Antibody variants against BamE

The target is outer membrane protein assembly factor BamE from Ignavibacteria, possibly a single domain of it: MKVFFIAVLFLSVSLSAQNKITKQEYDSQYDSLLKAKETLLSQKEELKKEINLLEDKKEELEQKLQDCLPSFFIKKYGREIGNRIAAGRVWTGMTEEMLLDSYGKPDKVNRNKEKWGTFAQYYYGKIIFFFRDGKLIEWEEKK

The starting antibody Fv, with each chain numbered sequentially, is: VH: QVQLQQSGPELVRPGVSVKISCKGSGYFFVRYYIHWVKQSHAESLEWIGVINPGNVDRNYNQKFKDKATMTVDISSSTAYLELARLTSEDSAIYYCARSRKSPGPRGYWGQGTLVTVSS VL: DIVMTQTPKFLLVSAGDKVTITCKASQSVDDKLTWYQQKPGQSPKLLIYYADLRHAGVPDRFTGSGYGTDFTFTISTVQAEDLAVYFCQQDYSDTYTFGGGTKVEIK

Computed backbone of the complex, before any changes:
Amino acid sequence: MKVFFIAVLFLSVSLSAQNKITKQEYDSQYDSLLKAKETLLSQKEELKKEINLLEDKKEELEQKLQDCLPSFFIKKYGREIGNRIAAGRVWTGMTEEMLLDSYGKPDKVNRNKEKWGTFAQYYYGKIIFFFRDGKLIEWEEKK
Amino acid sequence: QVQLQQSGPELVRPGVSVKISCKGSGYFFVRYYIHWVKQSHAESLEWIGVINPGNVDRNYNQKFKDKATMTVDISSSTAYLELARLTSEDSAIYYCARSRKSPGPRGYWGQGTLVTVSS
Amino acid sequence: DIVMTQTPKFLLVSAGDKVTITCKASQSVDDKLTWYQQKPGQSPKLLIYYADLRHAGVPDRFTGSGYGTDFTFTISTVQAEDLAVYFCQQDYSDTYTFGGGTKVEIK
């Protein structure tokens, strides 16, 4: 009976001590993680503001470039073609250089040289431009 | 200067389809998203969807998925909205609008196209 | 869909008054909140994006604030040309939604 009573008391004290130590350790770790979360959220907000500022500046510069592109391409290709290139328009008979000047670097280019003609496919996302002997013949959307 | 020019008003009977256009000028058409917005009355705007002319990706408001079809023609810098099987509930002004990103703000809007479905 | 509740629905004010419009989202939209102005017979015009950024050419009297679910749009000194319907819109979710609009009339 005394040994059983001591064992029961020891278990009660041990559980109480374990709960206090576990709660104190949990609360300390929780507070540390909460401070880390606050710091990361603050850094995230600062980065979002910086990204928005840089994107606004990028859009401003892109608009300034867009305002200048017609006169640059008009000088290179003439008024009609220059304006089409600056607007990203496409047409049958457009050269590969004109497409590159307009759309920039393609995702991929496939080339086949045959005895009866040179063929190229320029990939820009889901749009494919088909060239024969350096001239655009058609374009299509892929699913 | 950026401009979105929409096609003129449409008066149609119930059950037919209509296709309205939005021609972009003054910018590189395929580098900007085109949104479509329905205005049923002065205080009711609904977003229909967005299309990326550069890769023809589309995102529709589920409410309009069976009603609206968005397409583009990059040879003419023109976006289209087709509305199928029209009813009186489709009578509205339809706007196109341009954004640099999606999601993102729409800084340029077309003048609107009035669609009237009469019985 | 995220419901955007816009209040008030109607304001009748005098030139020079301060106008305050609120927009509440049914769930957080972070800062993805845009304010549009629509004058009679015109298309919507972008005023404020990302809750508080003024679009180019928009006068200083137009300001926006808020984050999460509660957003405020203010015209500090309203002018006769500000007669319009004002809309908030969220573009946080996959389906963009507008508020019900606020009609501002000038005496």

All structures and binding effects here are computational predictions, and none comes from an experiment.

The first variant changes heavy aspartate 57 to glutamate, at a CDR-H2 position that forms a salt bridge with target Lys126. Predicted affinity is essentially unchanged, and the starting design remains the current lead. Glu57 packs against Lys126 without the salt bridge, which suggests that this charge pair contributes little.

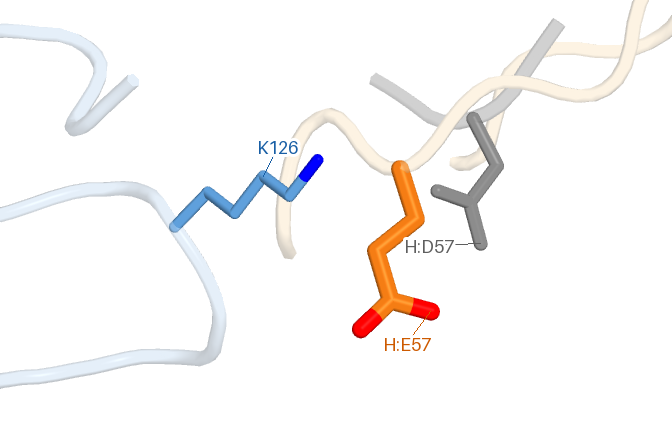
Heavy aspartate 57 to glutamate beside target Lys126, with the old side chain gray, the new one orange and target residues blue. Throughout, dashed lines are the polar contacts of just the one model drawn; a bond that most other predictions lack is treated as absent in the text.

Heavy Lys101, in CDR-H3, packs against target Glu55 and forms a salt bridge with it. Changing lysine 101 to leucine is predicted to destabilize the complex, and the mutation is dropped. The variant has no reliable modelled pose. Leucine can neither pair charges nor form side-chain hydrogen bonds, so it may be poorly suited to this charged helix.

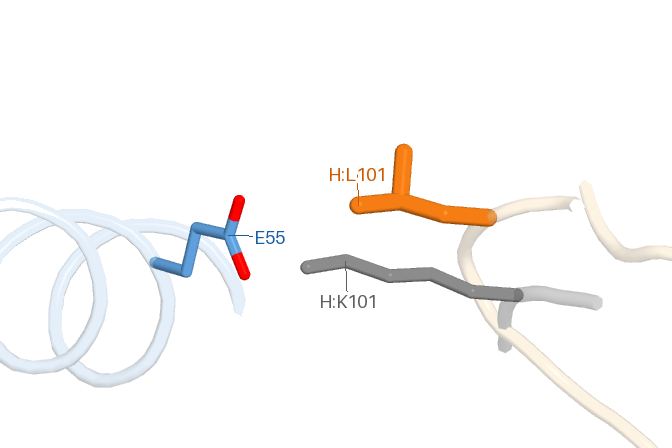
Heavy lysine 101 to leucine, with target Glu55.

The next variant combines heavy arginine 31 to tyrosine with heavy valine 56 to leucine. Arg31, in CDR-H1, hydrogen bonds to the backbone of target Ser102, and Val56, in CDR-H2, packs on target Glu141. The variant is expected to be a stronger binder and becomes the current lead. Tyr31 only grazes the target, while Leu56 reaches target Ile127 as well as Glu141. Heavy Tyr32 gains a hydrogen bond to target Gln66, and heavy Asp57 loses its salt bridge. The longer leucine plausibly covers more nonpolar surface, although the two mutations are not separated here.

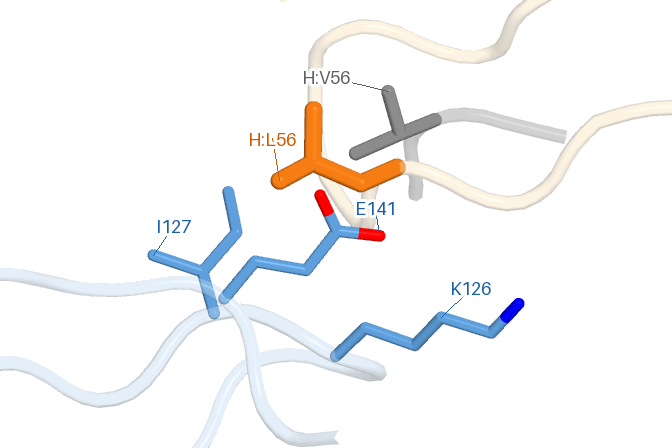
Heavy valine 56 to leucine, with target Lys126, Ile127 and Glu141.

Heavy Phe28, in CDR-H1, packs against target Ala86, Ala87, Gly88 and Ser102. When phenylalanine 28 is changed to serine, predicted affinity increases greatly, and this variant takes over as the current lead. Ser28 makes a backbone hydrogen bond with target Gln66. Heavy Pro53 gains one with target Tyr103, and heavy framework Ile74 now packs on target Tyr103 and Ile127. The hydrogen bond from heavy Tyr32 and the salt bridge from heavy Lys101 are lost. The bulky ring may have been keeping neighboring parts of the antibody from settling onto the target, despite its own contacts.

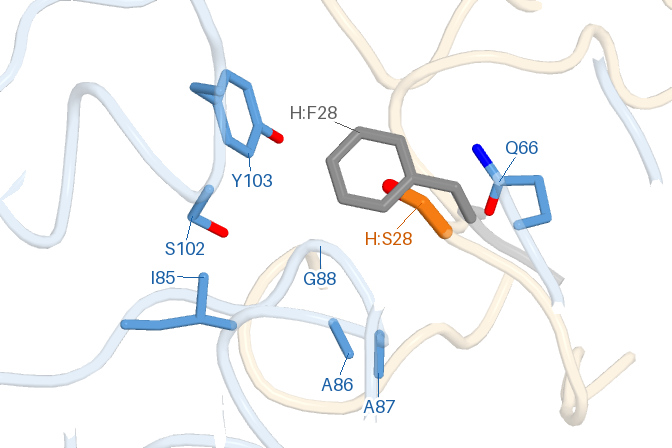
Heavy phenylalanine 28 to serine, with target Gln66, Ala86, Ala87, Gly88, Ser102 and Tyr103.

Heavy proline 53 to leucine alters the CDR-H2 residue whose backbone now bonds to target Tyr103. The variant is predicted to bind worse and is set aside. Leu53 makes only marginal contact with Tyr103, and a new hydrogen bond from heavy Ser77 to the backbone of target Ala87 does not compensate. Proline's rigid ring probably holds the loop in a shape suited to the original bond.

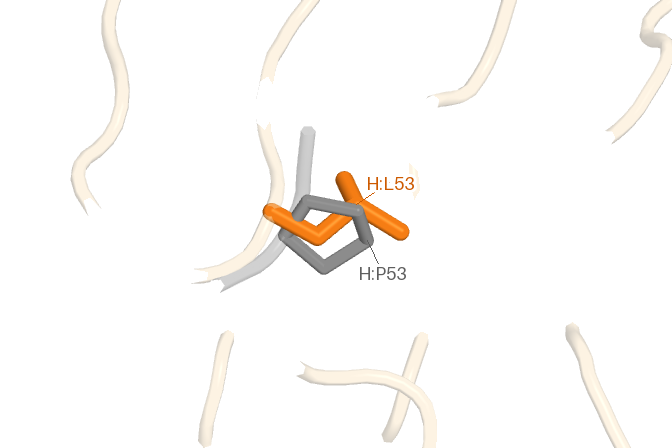
Heavy proline 53 to leucine, with no target residue near enough to be drawn.

Three mutations come together next: heavy asparagine 55 to glutamate, light aspartate 31 to tyrosine and light aspartate 52 to arginine. Heavy Asn55 shares a backbone-to-backbone hydrogen bond with target Lys126. Light Asp31 lies at the edge of target Lys48, with which light Asp52 forms a salt bridge. The result is far inferior by the score and is not kept. No dependable pose emerges. Removing two negative charges near Lys48 and adding a positive one could cause repulsion, but no single mutation can be blamed.

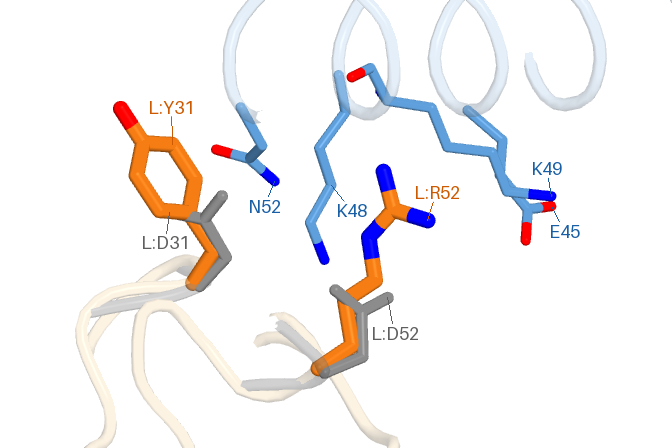
Light aspartate 52 to arginine and aspartate 31 to tyrosine, overlaid on the earlier pose, with target Glu45, Lys48, Lys49 and Asn52.

Another variant pairs heavy valine 30 to asparagine with heavy lysine 101 to tyrosine. Val30, in CDR-H1, packs on target Tyr103, and Lys101 now sits near the like charge of target Lys58. This is expected to be a much weaker binder, so the current lead stands. Its placement on the target is uncertain, leaving no contacts to explain the result.

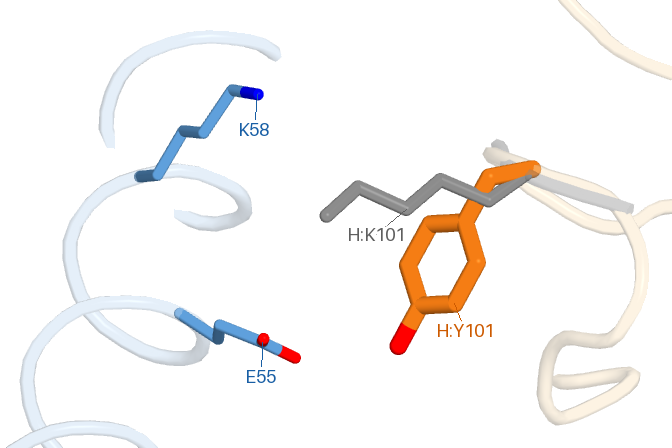
Heavy lysine 101 to tyrosine, overlaid on the earlier pose, with target Glu55 and Lys58.

Heavy lysine 101 to tyrosine is then combined with light tyrosine 49 to arginine. Lys101 is still near target Lys58, while Tyr49, a framework residue, has no consistent target contact. Predicted affinity decreases sharply, and the pair is discarded. Arg49 forms a salt bridge with target Asp56, but Tyr101 only brushes Lys58. Heavy Ile74 loses contact with target Ile127, and heavy Ser77 loses a hydrogen bond to target Arg89. These distant losses may reflect a shift of the whole antibody that outweighs the new salt bridge.

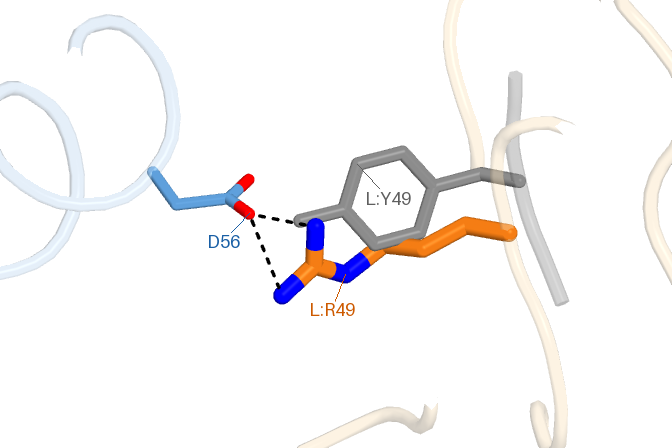
Light tyrosine 49 to arginine, with target Asp56.

The following variant changes heavy asparagine 55 to tyrosine and light tyrosine 50 to lysine. Asn55 makes its backbone bond with target Lys126, and Tyr50, in CDR-L2, lightly touches target Lys48 and Glu55. Together the mutations are predicted to destabilize the complex, and neither is retained. Tyr55 keeps the backbone bond and adds packing on target Tyr124 and Gly125, whereas Lys50 finds no lasting partner. Heavy Ile74 again loses target Ile127. A lysine near target Lys48 may be unfavorable, or the new ring may disturb the fit.

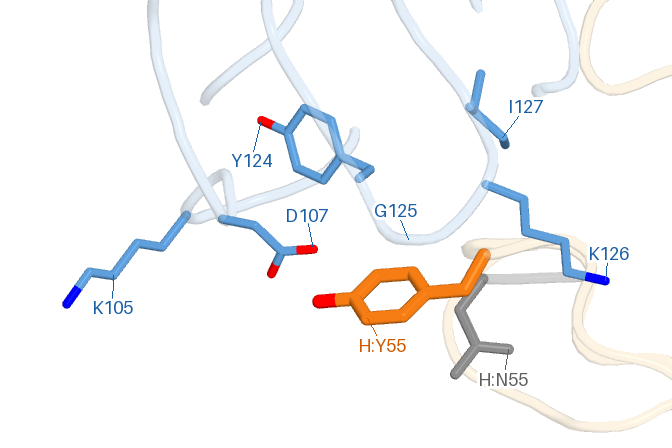
Heavy asparagine 55 to tyrosine, with target Tyr124, Gly125, Lys126 and Ile127.

Heavy tyrosine 31 to arginine restores the starting residue and is tried with heavy lysine 101 to tyrosine. Tyr31 skims target Gln66 and Ser102 through Gly104, and Lys101 neighbors target Lys58. The variant is predicted to bind about as well as the current lead, which stays in place. Arg31 remains peripheral. Tyr101 packs on target Lys58, Glu59 and Glu62 and hydrogen bonds with both glutamates, but heavy Ile74 loses target Ile127 and light Asp52 loses its salt bridge. Gains and losses may cancel. Tyr101 can evidently be accommodated, depending on the accompanying mutations.

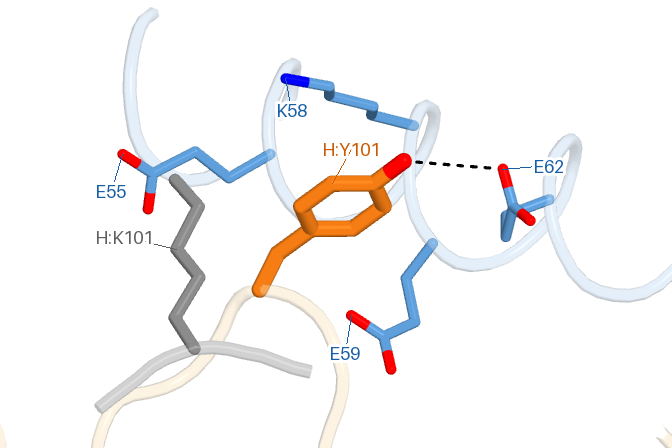
Heavy lysine 101 to tyrosine, with target Glu55, Lys58, Glu59 and Glu62.

Next come heavy arginine 58 to serine and heavy tyrosine 108 to aspartate. Arg58, in CDR-H2, forms a salt bridge with target Glu141 while lying near target Lys126, and Tyr108, in CDR-H3, has slight contact with target Gln63. The variant is predicted to bind far worse and is rejected. It cannot be placed with confidence. Loss of the salt bridge is a plausible cause, though Asp108 also brings negative charge toward an acidic stretch of target helix.

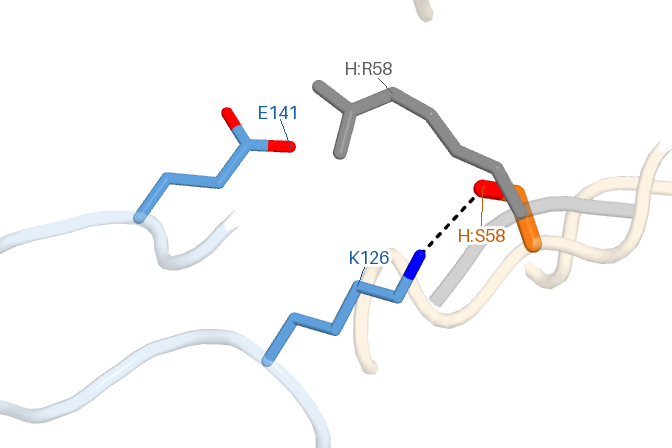
Heavy arginine 58 to serine, with target Lys126 and Glu141.

Three earlier mutations are now combined: heavy valine 30 to asparagine, heavy aspartate 57 to glutamate and light tyrosine 49 to arginine. Val30 packs on target Tyr103, Asp57 grazes target Lys126, and Tyr49 has no regular partner. This combination is predicted to stabilize the complex and becomes the current lead. Asn30 still contacts Tyr103, and its amide hydrogen bonds to the backbone of target Gly88 and Ser102, which valine's side chain cannot do. Glu57 packs on Lys126. Arg49 forms salt bridges with target Asp56 and Glu59, and heavy Arg100 gains one with target Glu55. The new polar contacts probably help, but their shares are unknown. Asn30 and Arg49 each fared badly alongside Tyr101, so a poor combination need not rule out its members.

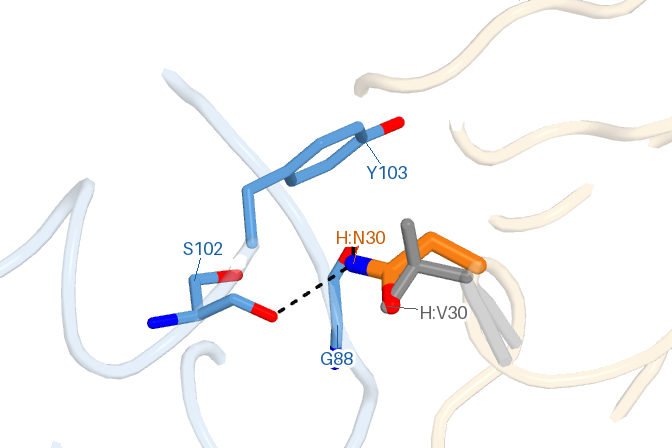
Heavy valine 30 to asparagine, with target Gly88, Ser102 and Tyr103.

A further variant changes heavy tyrosine 27 to aspartate, heavy leucine 56 to phenylalanine and light leucine 53 to methionine. Tyr27, in CDR-H1, brushes target Gln66, Ala86 and Ala87. Leu56 packs on target Ile127 and Glu141, and Leu53, in CDR-L2, on target Asn52 and Asp56. Predicted affinity decreases, and the current lead is retained. Phe56 and Met53 keep the same partners, while Asp27 hydrogen bonds to target Gln63 but approaches the like charge of target Asp67. Heavy Asn30 loses target Gly88, and heavy Ile74 loses target Ile127. Repulsion and these losses may outweigh the new bonds.

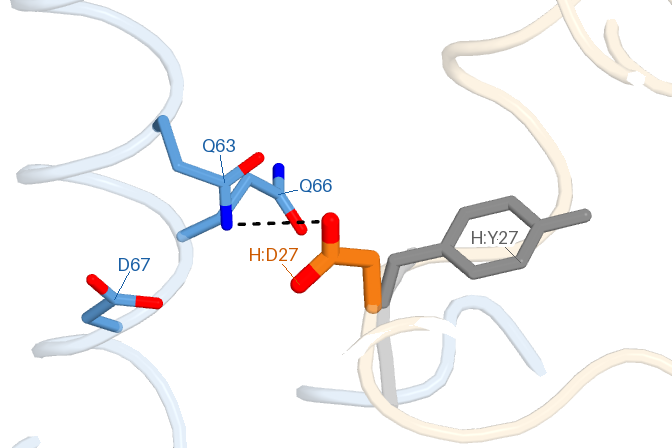
Heavy tyrosine 27 to aspartate, with target Gln63, Gln66 and Asp67.

Heavy tyrosine 31 to arginine is then tested alone, with Tyr31 now only just reaching target Glu62 and Gln66. The variant is about equal by the score, and Tyr31 stays. Arg31 likewise makes only glancing contacts, around target Gln66 and Asp101 through Gly104. This suggests that the earlier predicted gain owed more to heavy Leu56 than to Tyr31, although the background has since changed.

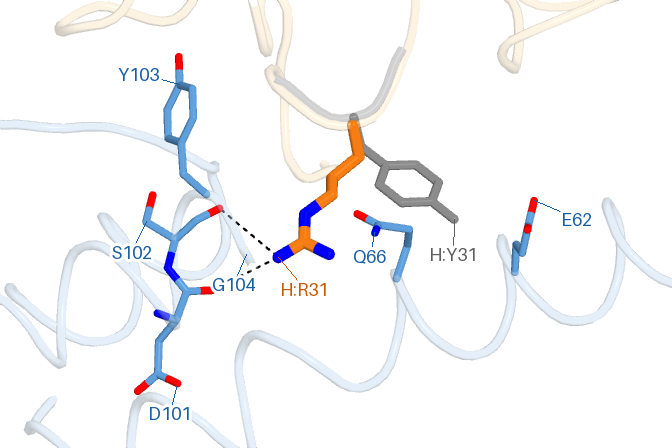
Heavy tyrosine 31 to arginine, with target Glu62, Gln66, Asp101, Ser102, Tyr103 and Gly104.

The best design overall carries heavy Ser28, Asn30, Tyr31, Leu56 and Glu57 with light Arg49. It has a confidently modelled interface and is expected to be a much stronger binder than the starting antibody.

Its sequence is: VH: QVQLQQSGPELVRPGVSVKISCKGSGYSFNYYYIHWVKQSHAESLEWIGVINPGNLERNYNQKFKDKATMTVDISSSTAYLELARLTSEDSAIYYCARSRKSPGPRGYWGQGTLVTVSS VL: DIVMTQTPKFLLVSAGDKVTITCKASQSVDDKLTWYQQKPGQSPKLLIRYADLRHAGVPDRFTGSGYGTDFTFTISTVQAEDLAVYFCQQDYSDTYTFGGGTKVEIK

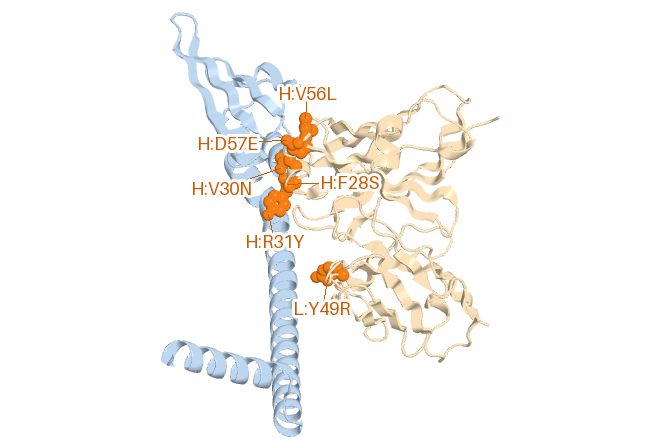
The final complex, with the target pale blue, the antibody pale orange and side chains that differ from the start as orange spheres.

Against this target, the predictions favor a CDR-H1 that fits closely and bonds through backbone atoms. That means a small residue at heavy 28, the best-supported single change, with the backbone of heavy Phe29 bonded to target Ala87 and an amide at heavy 30 facing target Gly88 and Ser102. Heavy Pro53 and Asn55 add backbone bonds to target Tyr103 and Lys126. Aliphatic side chains suit heavy 56 and 74, both against target Ile127, with Ile74 also covering target Val90, Tyr103, Phe129 and Trp139. Heavy 31 and 57 tolerate either residue tried.

The favored designs also match charges. Heavy Arg58 meets target Glu141, heavy Arg100 and light Arg49 meet target Glu55, Asp56, Glu59 and Glu62 along the helix, and light Asp31 and Asp52 meet target Lys48. The predictions argue against a bulky ring at heavy 28 and leucine at heavy 53 or 101. Less certainly, since the evidence comes from combined mutations, they discourage removing heavy Arg58, placing positive charge near target Lys48 or negative charge near target Asp67, and loosening the packing of heavy Ile74.